# A nanobody against isocitrate dehydrogenase, residue by residue

The target, from the NADP(+)-dependent isocitrate dehydrogenase of Enterobacteriaceae: MESKVVVPAEGKKITLQNGKINVPHNPIIPFIEGDGIGVDVTPAMLKVVDAAVEKAYKGERKISWMEIYTGEKSTHVYGQDVWLPAETLDLIRDYRVAIKGH

The starting nanobody (VHH): QLQLVESGGGLVQPGGSLRLSCEASGFTLSDWNNYWYRQAPGKQRELVAFISKGGSTKYADSVKGRFTISRDNAKNTVYLQMNSLRPEDTAIYYCVTVFLIGMEITVYWGKGTPVTVSS

Here is the predicted structure of the unmutated complex.
Amino acid sequence: MESKVVVPAEGKKITLQNGKINVPHNPIIPFIEGDGIGVDVTPAMLKVVDAAVEKAYKGERKISWMEIYTGEKSTHVYGQDVWLPAETLDLIRDYRVAIKGH
Amino acid sequence: QLQLVESGGGLVQPGGSLRLSCEASGFTLSDWNNYWYRQAPGKQRELVAFISKGGSTKYADSVKGRFTISRDNAKNTVYLQMNSLRPEDTAIYYCVTVFLIGMEITVYWGKGTPVTVSS
């Protein structure tokens, strides 16, 4: 079954090596757009984080965001009864971290 | 360390009942959202039932009226009561907890407990 998630062309996964988290300079970080006001707030939140990372690392690092789905948006992407697809949970585990909007 | 351990699976005839248990250790189940997923042979894992930290429940259409999710906070255990079982309910059943701390999401899966419904 093909994934509904678009993996960014740039970036690398955060990995776990010998019990230690390894964060590449351009990590892929999954995010979930929240429901309700989350639709409006999440884009602004991502811009704030992007600006902070750019400033902190003098443009040498950046985040490659990857949208994953839950709730109402998931039902529009995957199908009527699919409000928490197993793919979303697998990606949170595989990418080690995910961020959820409000 | 965090663990989720499912039990209660087995072989049952169509129309029968089973009660699955998911006991958590290392954290309090009622602080988080809890889920049952299942994976039938040759199929992808699918959500079966959900209970929120506040106690709200939701079910897949295929199990509504037959399955009931519940939680016993004193035993730190989530249950799935499965009634009127059908051959299509045959699957490995997984307990899942999703943690949301600040903006960070973490997911823990149990190892699964097999259920076979066959005459």

The site comprised a target loop carrying Trp83 and Leu84, a helix presenting Leu89 and Ile92, and a strand from Ala98 to Lys100. The binder's CDR3 lay along that strand, with backbone hydrogen bonds from Met103 to target Lys100 and from Ile105 to target Ala98. Its framework, CDR1 and CDR2 covered the loop, and binder Arg45 formed a salt bridge with target Asp90 on the helix.

All structures and effects on binding were computed, by modelling and assessing each interface, and none was measured. Numbering runs sequentially along each chain, with no antibody scheme. Each variant carried substitutions in the binder and was compared with the parent, the best design up to that point.

## CDR3 along the target strand

The first variant was p.Met103Phe/p.Ile105Leu. Met103 had rested on target Met45, and Ile105 on target Ile32, Ile92 and Lys100. Predicted affinity held level, and the parent stayed. Phe103 lay against target Ile99 instead, while Leu105 kept the isoleucine's partners. Both backbone bonds survived, which probably made these hydrophobic exchanges tolerable.

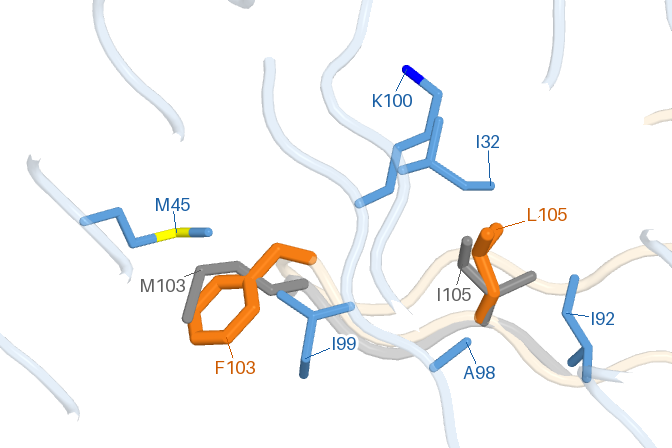
Binder p.Met103Phe/p.Ile105Leu, with old side chains gray and new ones orange, beside target Met45, Ile92 and Ile99 in blue. These views use one predicted model apiece and draw its polar contacts as dashes; some don't hold up in repeat predictions, and the text doesn't count them.

In p.Ser52Gly/p.Met103Phe/p.Ile105Leu, the same pair was joined by a change at a CDR2 serine with no consistent target contact. Again predicted affinity hardly moved. The complex could not be modelled reliably, so the glycine's structural effect remained unclear.

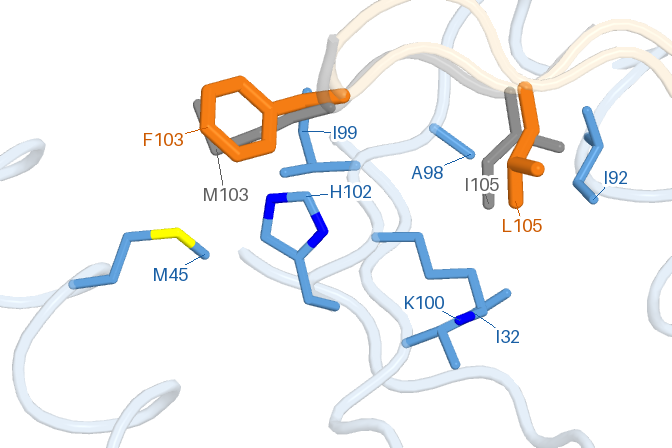
Binder p.Met103Phe/p.Ile105Leu near target Met45, Ile92 and Lys100.

Next, p.Leu100Glu/p.Glu104Leu/p.Ile105Leu combined the leucine at 105 with changes at Leu100, which touched target Lys100, and Glu104, which lay on target Val97. Predicted affinity rose sharply, and this became the parent. Leu104 reached both Val97 and Ile99 of the target, whereas Glu100 only grazed the lysine. Binder Thr106 gained target Val97 and binder Trp109 gained target Arg93, though binder Tyr35 left target Trp83. Replacing a carboxylate on a hydrophobic patch was the likeliest benefit, but it was not isolated.

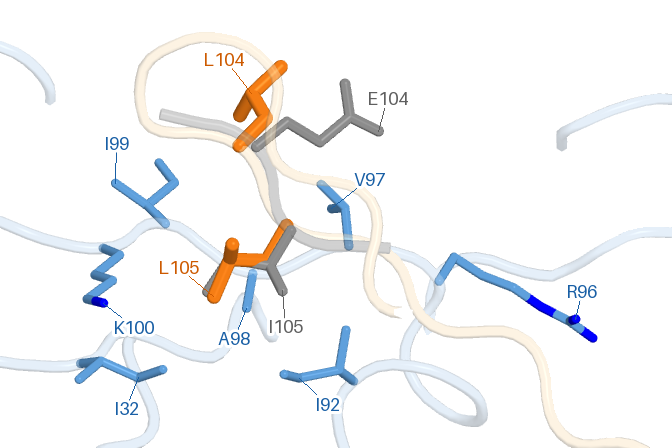
Binder p.Glu104Leu/p.Ile105Leu against target Ile92, Val97 and Ile99.

The variant p.Leu104Tyr/p.Leu105Met/p.Thr106Tyr changed the residues on target Val97 and, between them, the leucine facing target Ile92 and Lys100. Predicted affinity fell. Both tyrosines kept their predecessors' partners and Met105 added target Ile32, so the contacts did not explain the loss.

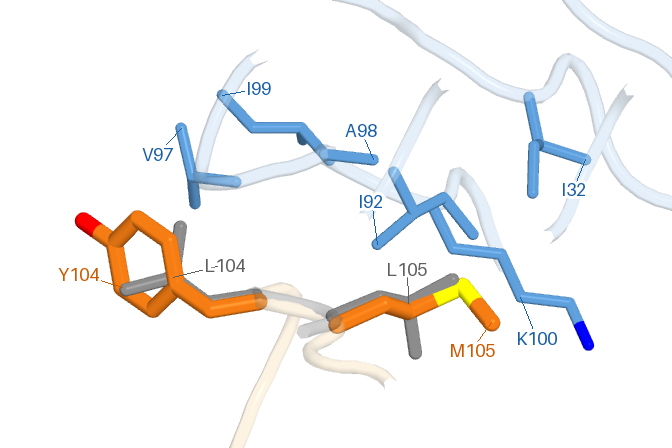
Binder p.Leu104Tyr/p.Leu105Met with target Ile32, Val97 and Ile99.

## Between the strand and the helix

With p.Thr106Asn/p.Val107Pro, the changes came at the threonine on target Val97 and the valine on target Leu89 and Ile92. There was a steep fall in predicted affinity, and no dependable binding geometry emerged. Proline restricts the backbone and lacks an amide hydrogen, so it may have disturbed the extended run of CDR3.

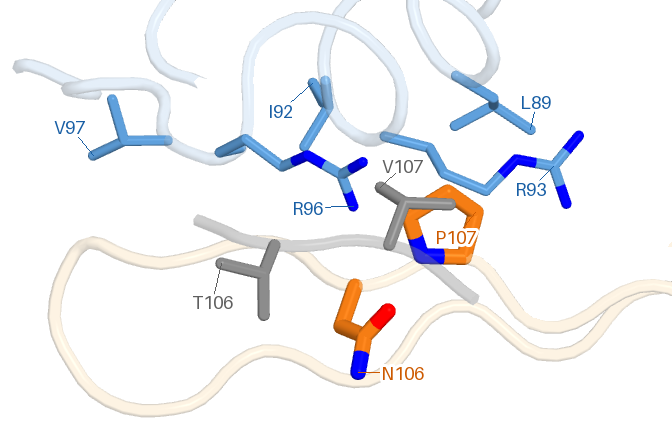
Binder p.Thr106Asn/p.Val107Pro beside target Leu89, Ile92 and Val97.

That pair recurred in p.Val98Leu/p.Thr106Asn/p.Val107Pro, along with a change at a valine that just brushed target Leu89. Predicted affinity again dropped far below the parent's. Leu98 made only glancing contacts and Pro107 still met the helix, but Asn106 had no stable partner and binder Trp109 lost target Arg93. Uncovering target Val97 may therefore have contributed too.

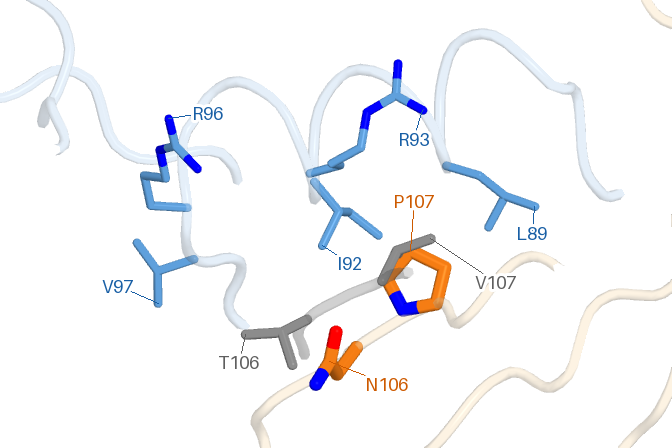
Binder p.Thr106Asn/p.Val107Pro near target Leu89, Arg93 and Val97.

In p.Val98Leu/p.Met103Phe/p.Leu104Ile, the same valine changed together with Met103, on target Met45, and Leu104, on target Val97 and Ile99. Predicted affinity was essentially unchanged. Leu98 stayed peripheral, and Ile104 gave up target Ile99 as Phe103 took it over, perhaps an even trade.

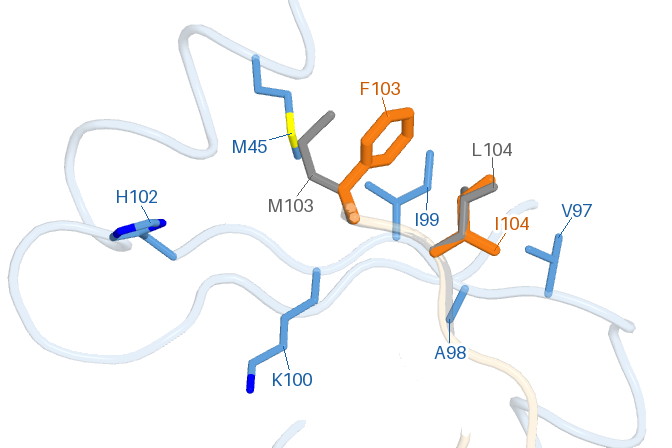
Binder p.Met103Phe/p.Leu104Ile with target Met45, Val97 and Ile99.

The variant p.Tyr35Lys/p.Leu104Tyr/p.Thr106Ser replaced the CDR1 tyrosine on target Leu84 and the CDR3 residues covering target Val97. Predicted affinity fell heavily. Lys35 still touched target Leu84, but Tyr104 lost target Ile99 and Ser106 slipped off target Val97. A charge beside a leucine and thinner hydrophobic cover were both plausible costs.

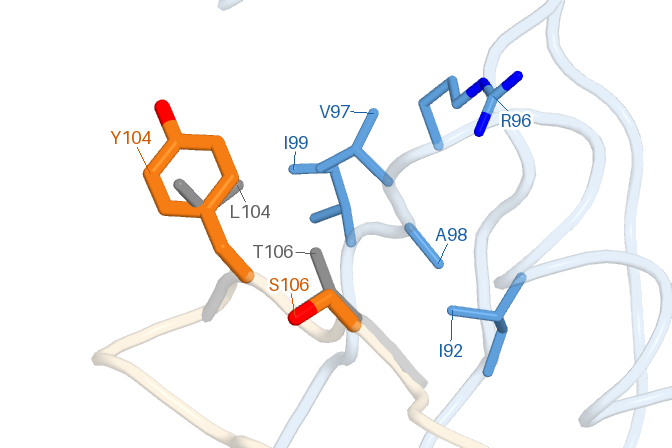
Binder p.Leu104Tyr/p.Thr106Ser beside target Arg96, Val97 and Ile99.

Aromatic rings entered with p.Val98Tyr/p.Leu104Trp/p.Val107Tyr, in place of both valines near target Leu89 and the leucine on target Val97 and Ile99. The result was lower predicted affinity. Trp104 spread as far as target Ile29, and binder Thr106 hydrogen-bonded to the backbone of target Arg96. However, binder Tyr35 lost target Leu84, and binder Tyr37 lost both its hydrogen bond to that residue and its contact with target Ala86. The added bulk may have levered the nanobody away from the loop.

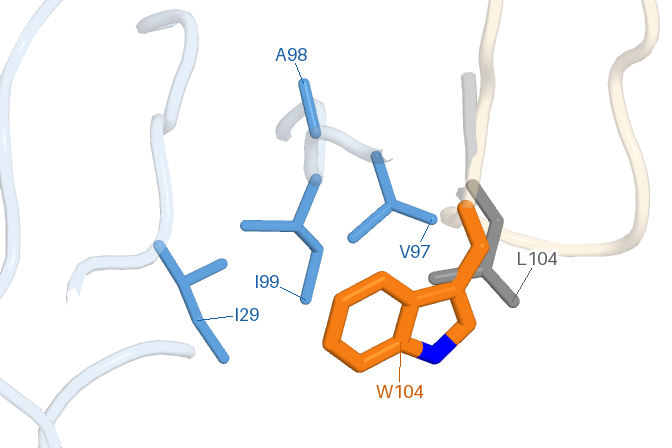
Binder p.Leu104Trp against target Ile29, Val97 and Ile99.

## Around target Lys100 and Val97

Then p.Met103Asn/p.Leu104Ile exchanged the methionine on target Met45 and the leucine on target Val97 and Ile99. Predicted affinity rose, and both substitutions were carried forward. Asn103 left target Met45 but kept the backbone pairing and added a side-chain hydrogen bond to the backbone of target Lys100. Since Ile104 only skimmed the strand, that bond seemed the likelier source of the gain.

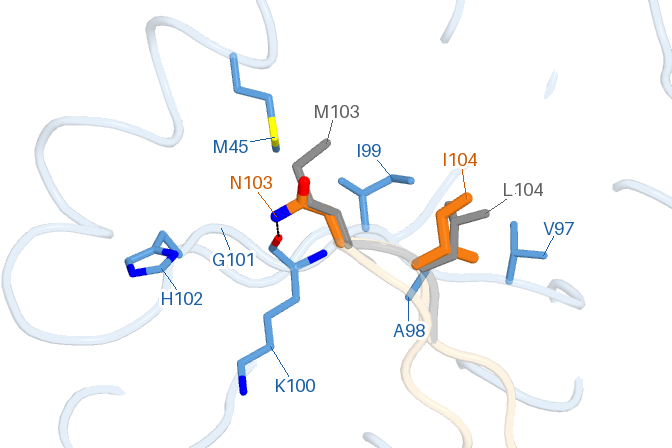
Binder p.Met103Asn/p.Leu104Ile near target Met45, Val97 and Lys100.

In p.Trp32Tyr/p.Asn103Phe/p.Thr106Asn, that asparagine changed alongside Thr106, on target Val97, and a CDR1 tryptophan with no regular partner. A large fall in predicted affinity followed. Tyr32 remained uninvolved, Phe103 traded the side-chain hydrogen bond for contact with target Met45, and Asn106 left target Val97. Either loss could have mattered.

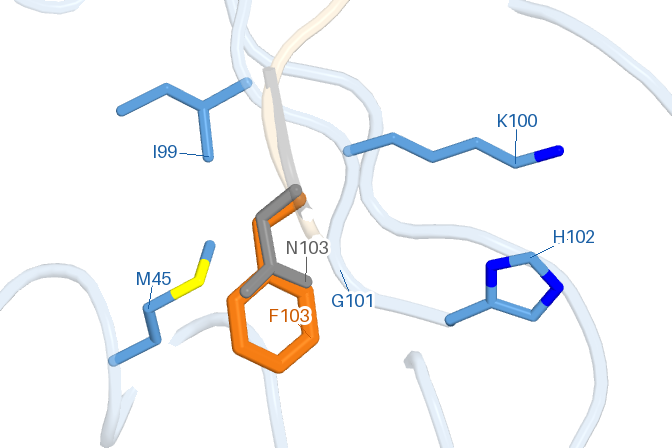
Binder p.Asn103Phe beside target Met45 and Lys100.

The pair p.Tyr35Phe/p.Asn103Thr altered the ring on target Leu84 and the amide bonded to target Lys100. Predicted affinity declined. Phe35 kept its contact, while Thr103 retained only the backbone pairing. This again suggested a role for the asparagine side chain, although the missing tyrosine hydroxyl could not be excluded.

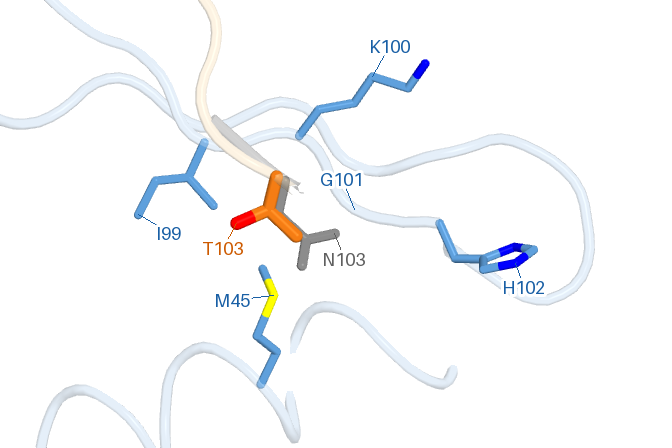
Binder p.Asn103Thr with target Ile99, Lys100 and Gly101.

With p.Phe50Val/p.Thr106Ile, the CDR2 ring on target Trp83 and the threonine on target Val97 both became aliphatic. Predicted affinity stayed about the same, and the parent was retained. Val50 still reached the tryptophan, and Ile106 lightly touched target Ile92, Arg96 and Val97. Position 50 apparently did not require a ring.

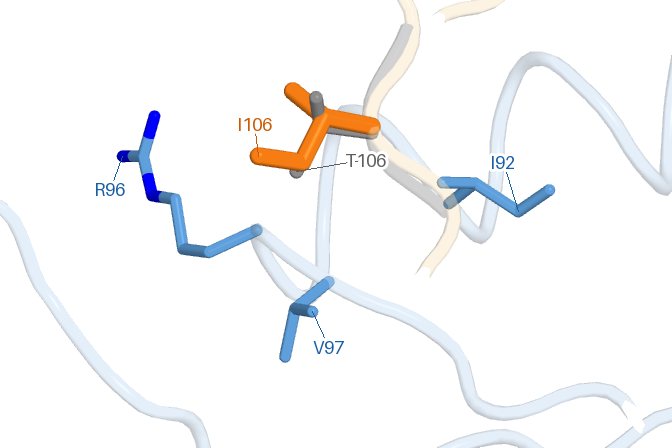
Binder p.Thr106Ile near target Ile92, Arg96 and Val97.

The variant p.Asn103Asp/p.Ile104Met/p.Leu105Tyr replaced the asparagine bonded to target Lys100, the loosely seated isoleucine, and the leucine on target Ile92, Ala98 and Lys100. Predicted affinity dropped steeply. Met104 settled on target Val97 and Ile99 and Tyr105 reached target Ile32, but Asp103 lost the side-chain bond. Aspartate cannot donate a hydrogen bond to a backbone carbonyl, and the tyrosine may also have been too large.

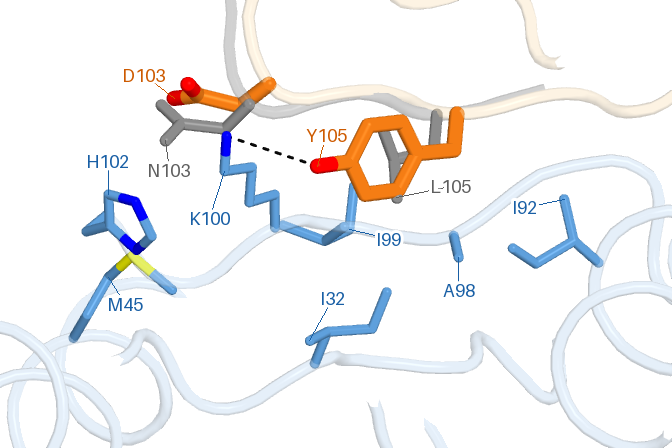
Binder p.Asn103Asp/p.Leu105Tyr among target Ile32, Ile92 and Lys100.

## The hydrophobic stretch of CDR3

In p.Ile104Leu/p.Leu105Ile/p.Thr106Phe, the outgoing residues were the isoleucine skimming the strand, the leucine between strand and helix, and the threonine on target Val97. Predicted affinity rose, making this the parent. Leu104 lay firmly on target Val97 and Ile99, Ile105 kept the existing contacts, and Phe106 covered target Val97. Binder Trp109 also gained a hydrogen bond to target Asp90. Fuller burial of the hydrophobic patch probably helped, though no single substitution could be credited.

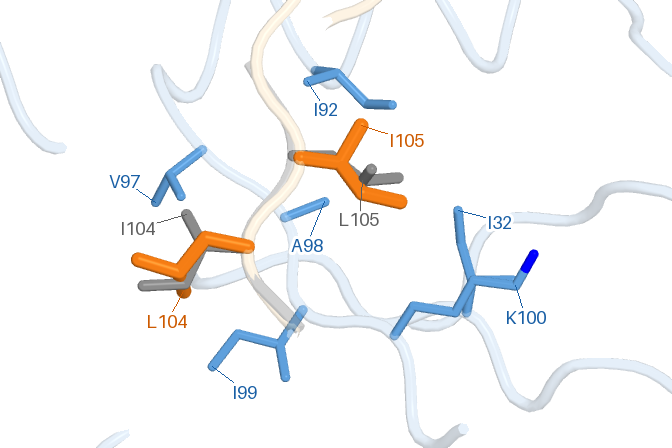
Binder p.Ile104Leu/p.Leu105Ile against target Ile92, Val97 and Ile99.

Next came p.Asn103Phe/p.Phe106Asp/p.Val107Tyr, at residues that had engaged target Lys100, Val97 and the helix, respectively. Predicted affinity fell a long way. Phe103 touched target Met45 and His102 and Tyr107 added target Leu84, but the side-chain bond at 103 was gone, and neither Asp106 nor Leu104 held target Val97. The new contacts seemingly could not repay those losses.

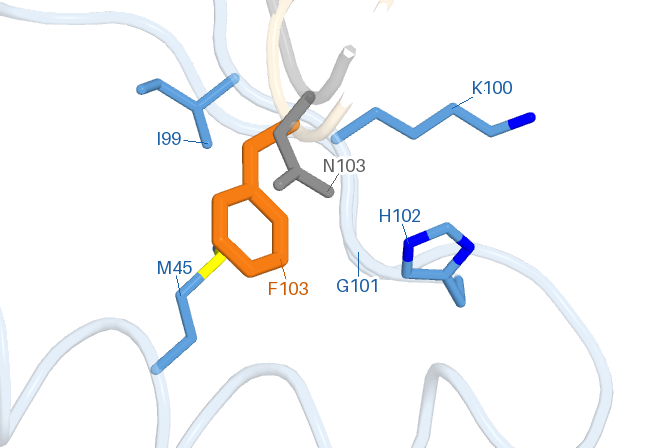
Binder p.Asn103Phe with target Met45, Lys100 and His102.

The set p.Val98Tyr/p.Ile105Tyr/p.Phe106Met changed the valine grazing target Leu89, the isoleucine on target Ile92, Ala98 and Lys100, and the ring on target Val97. It brought a sharp fall in predicted affinity. The modelled placement was too uncertain to read contacts from, but crowding was plausible, as tyrosine at either 98 or 105 had accompanied earlier falls.

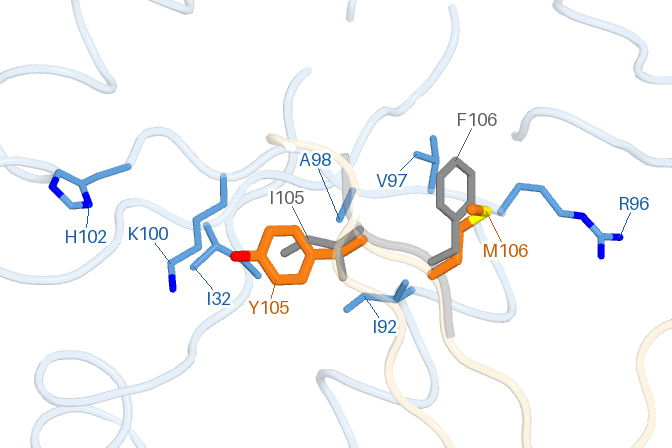
Binder p.Ile105Tyr/p.Phe106Met near target Ile92, Val97 and Ala98.

In p.Asn103Phe/p.Leu104Ile/p.Ile105Leu, the changes ran along the stretch facing target Val97 through Lys100. Predicted affinity fell markedly. Leu105 preserved its contacts, but Ile104 loosened, and Phe103 lay on target Met45 and Ile99 without the side-chain bond. Binder Trp109 also lost its bond to target Asp90. Phenylalanine at 103 had been tolerated in place of methionine, presumably because methionine had no such hydrogen bond to lose.

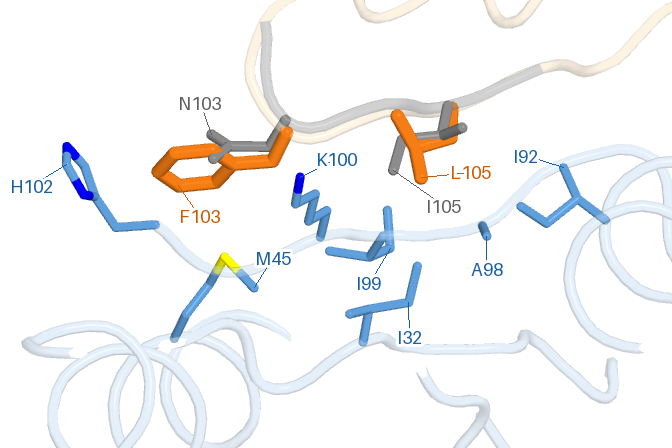
Binder p.Asn103Phe/p.Ile105Leu beside target Met45, Ile99 and Lys100.

The variant p.Tyr35Leu/p.Ile105Ser/p.Val107Trp replaced the tyrosine on target Leu84 and the branched residues that shared target Ile92. Predicted affinity plunged. The nanobody adopted a different orientation, with none of the new residues in lasting contact. Shrinking 105 while enlarging 107 may have spoiled the fit against the helix.

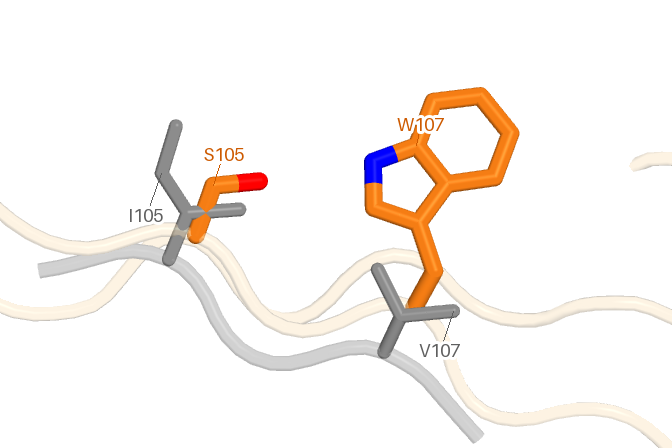
Binder p.Ile105Ser/p.Val107Trp, with the parent superimposed on the variant's pose.

## The interface as a whole

The best design came from p.Ile104Leu/p.Leu105Ile/p.Thr106Phe. It differed from the start by p.Leu100Glu/p.Met103Asn/p.Glu104Leu/p.Thr106Phe, with a confidently modelled interface and much higher predicted affinity.

Its sequence: QLQLVESGGGLVQPGGSLRLSCEASGFTLSDWNNYWYRQAPGKQRELVAFISKGGSTKYADSVKGRFTISRDNAKNTVYLQMNSLRPEDTAIYYCVTVFEIGNLIFVYWGKGTPVTVSS

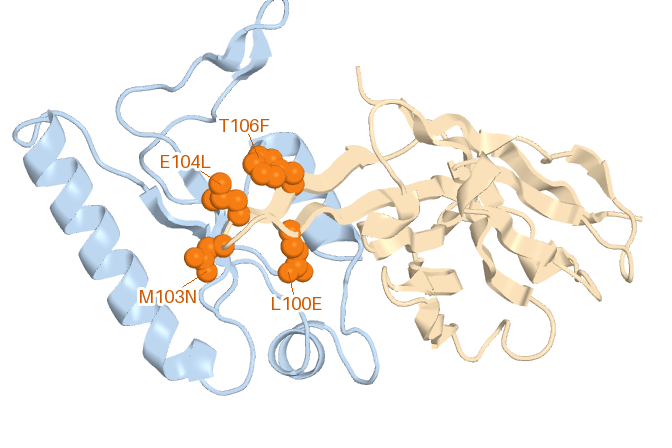
The final complex, with the target pale blue, the binder pale orange and side chains differing from the start as orange spheres.

The predictions favored a CDR3 paired with the backbone of target Ala98 and Lys100, with asparagine at 103 adding a side-chain hydrogen bond. Beyond it they favored a hydrophobic run: leucine at 104 over target Val97 and Ile99, isoleucine or leucine at 105 against target Ile92, phenylalanine at 106 on target Val97, and a compact valine at 107 on the helix. Binder Tyr35 and Tyr37 held target Leu84, binder Leu47, Phe50 and Lys58 surrounded target Trp83, and binder Arg45 and Trp109 engaged target Asp90.

Because substitutions always came in groups, the individual preferences remained inferences. On that footing, the predictions argued against giving up the amide at 103, placing charge at 35 or 104, using serine, asparagine or aspartate at 106, putting proline at 107, or crowding 98, 105 or 107 with aromatic rings.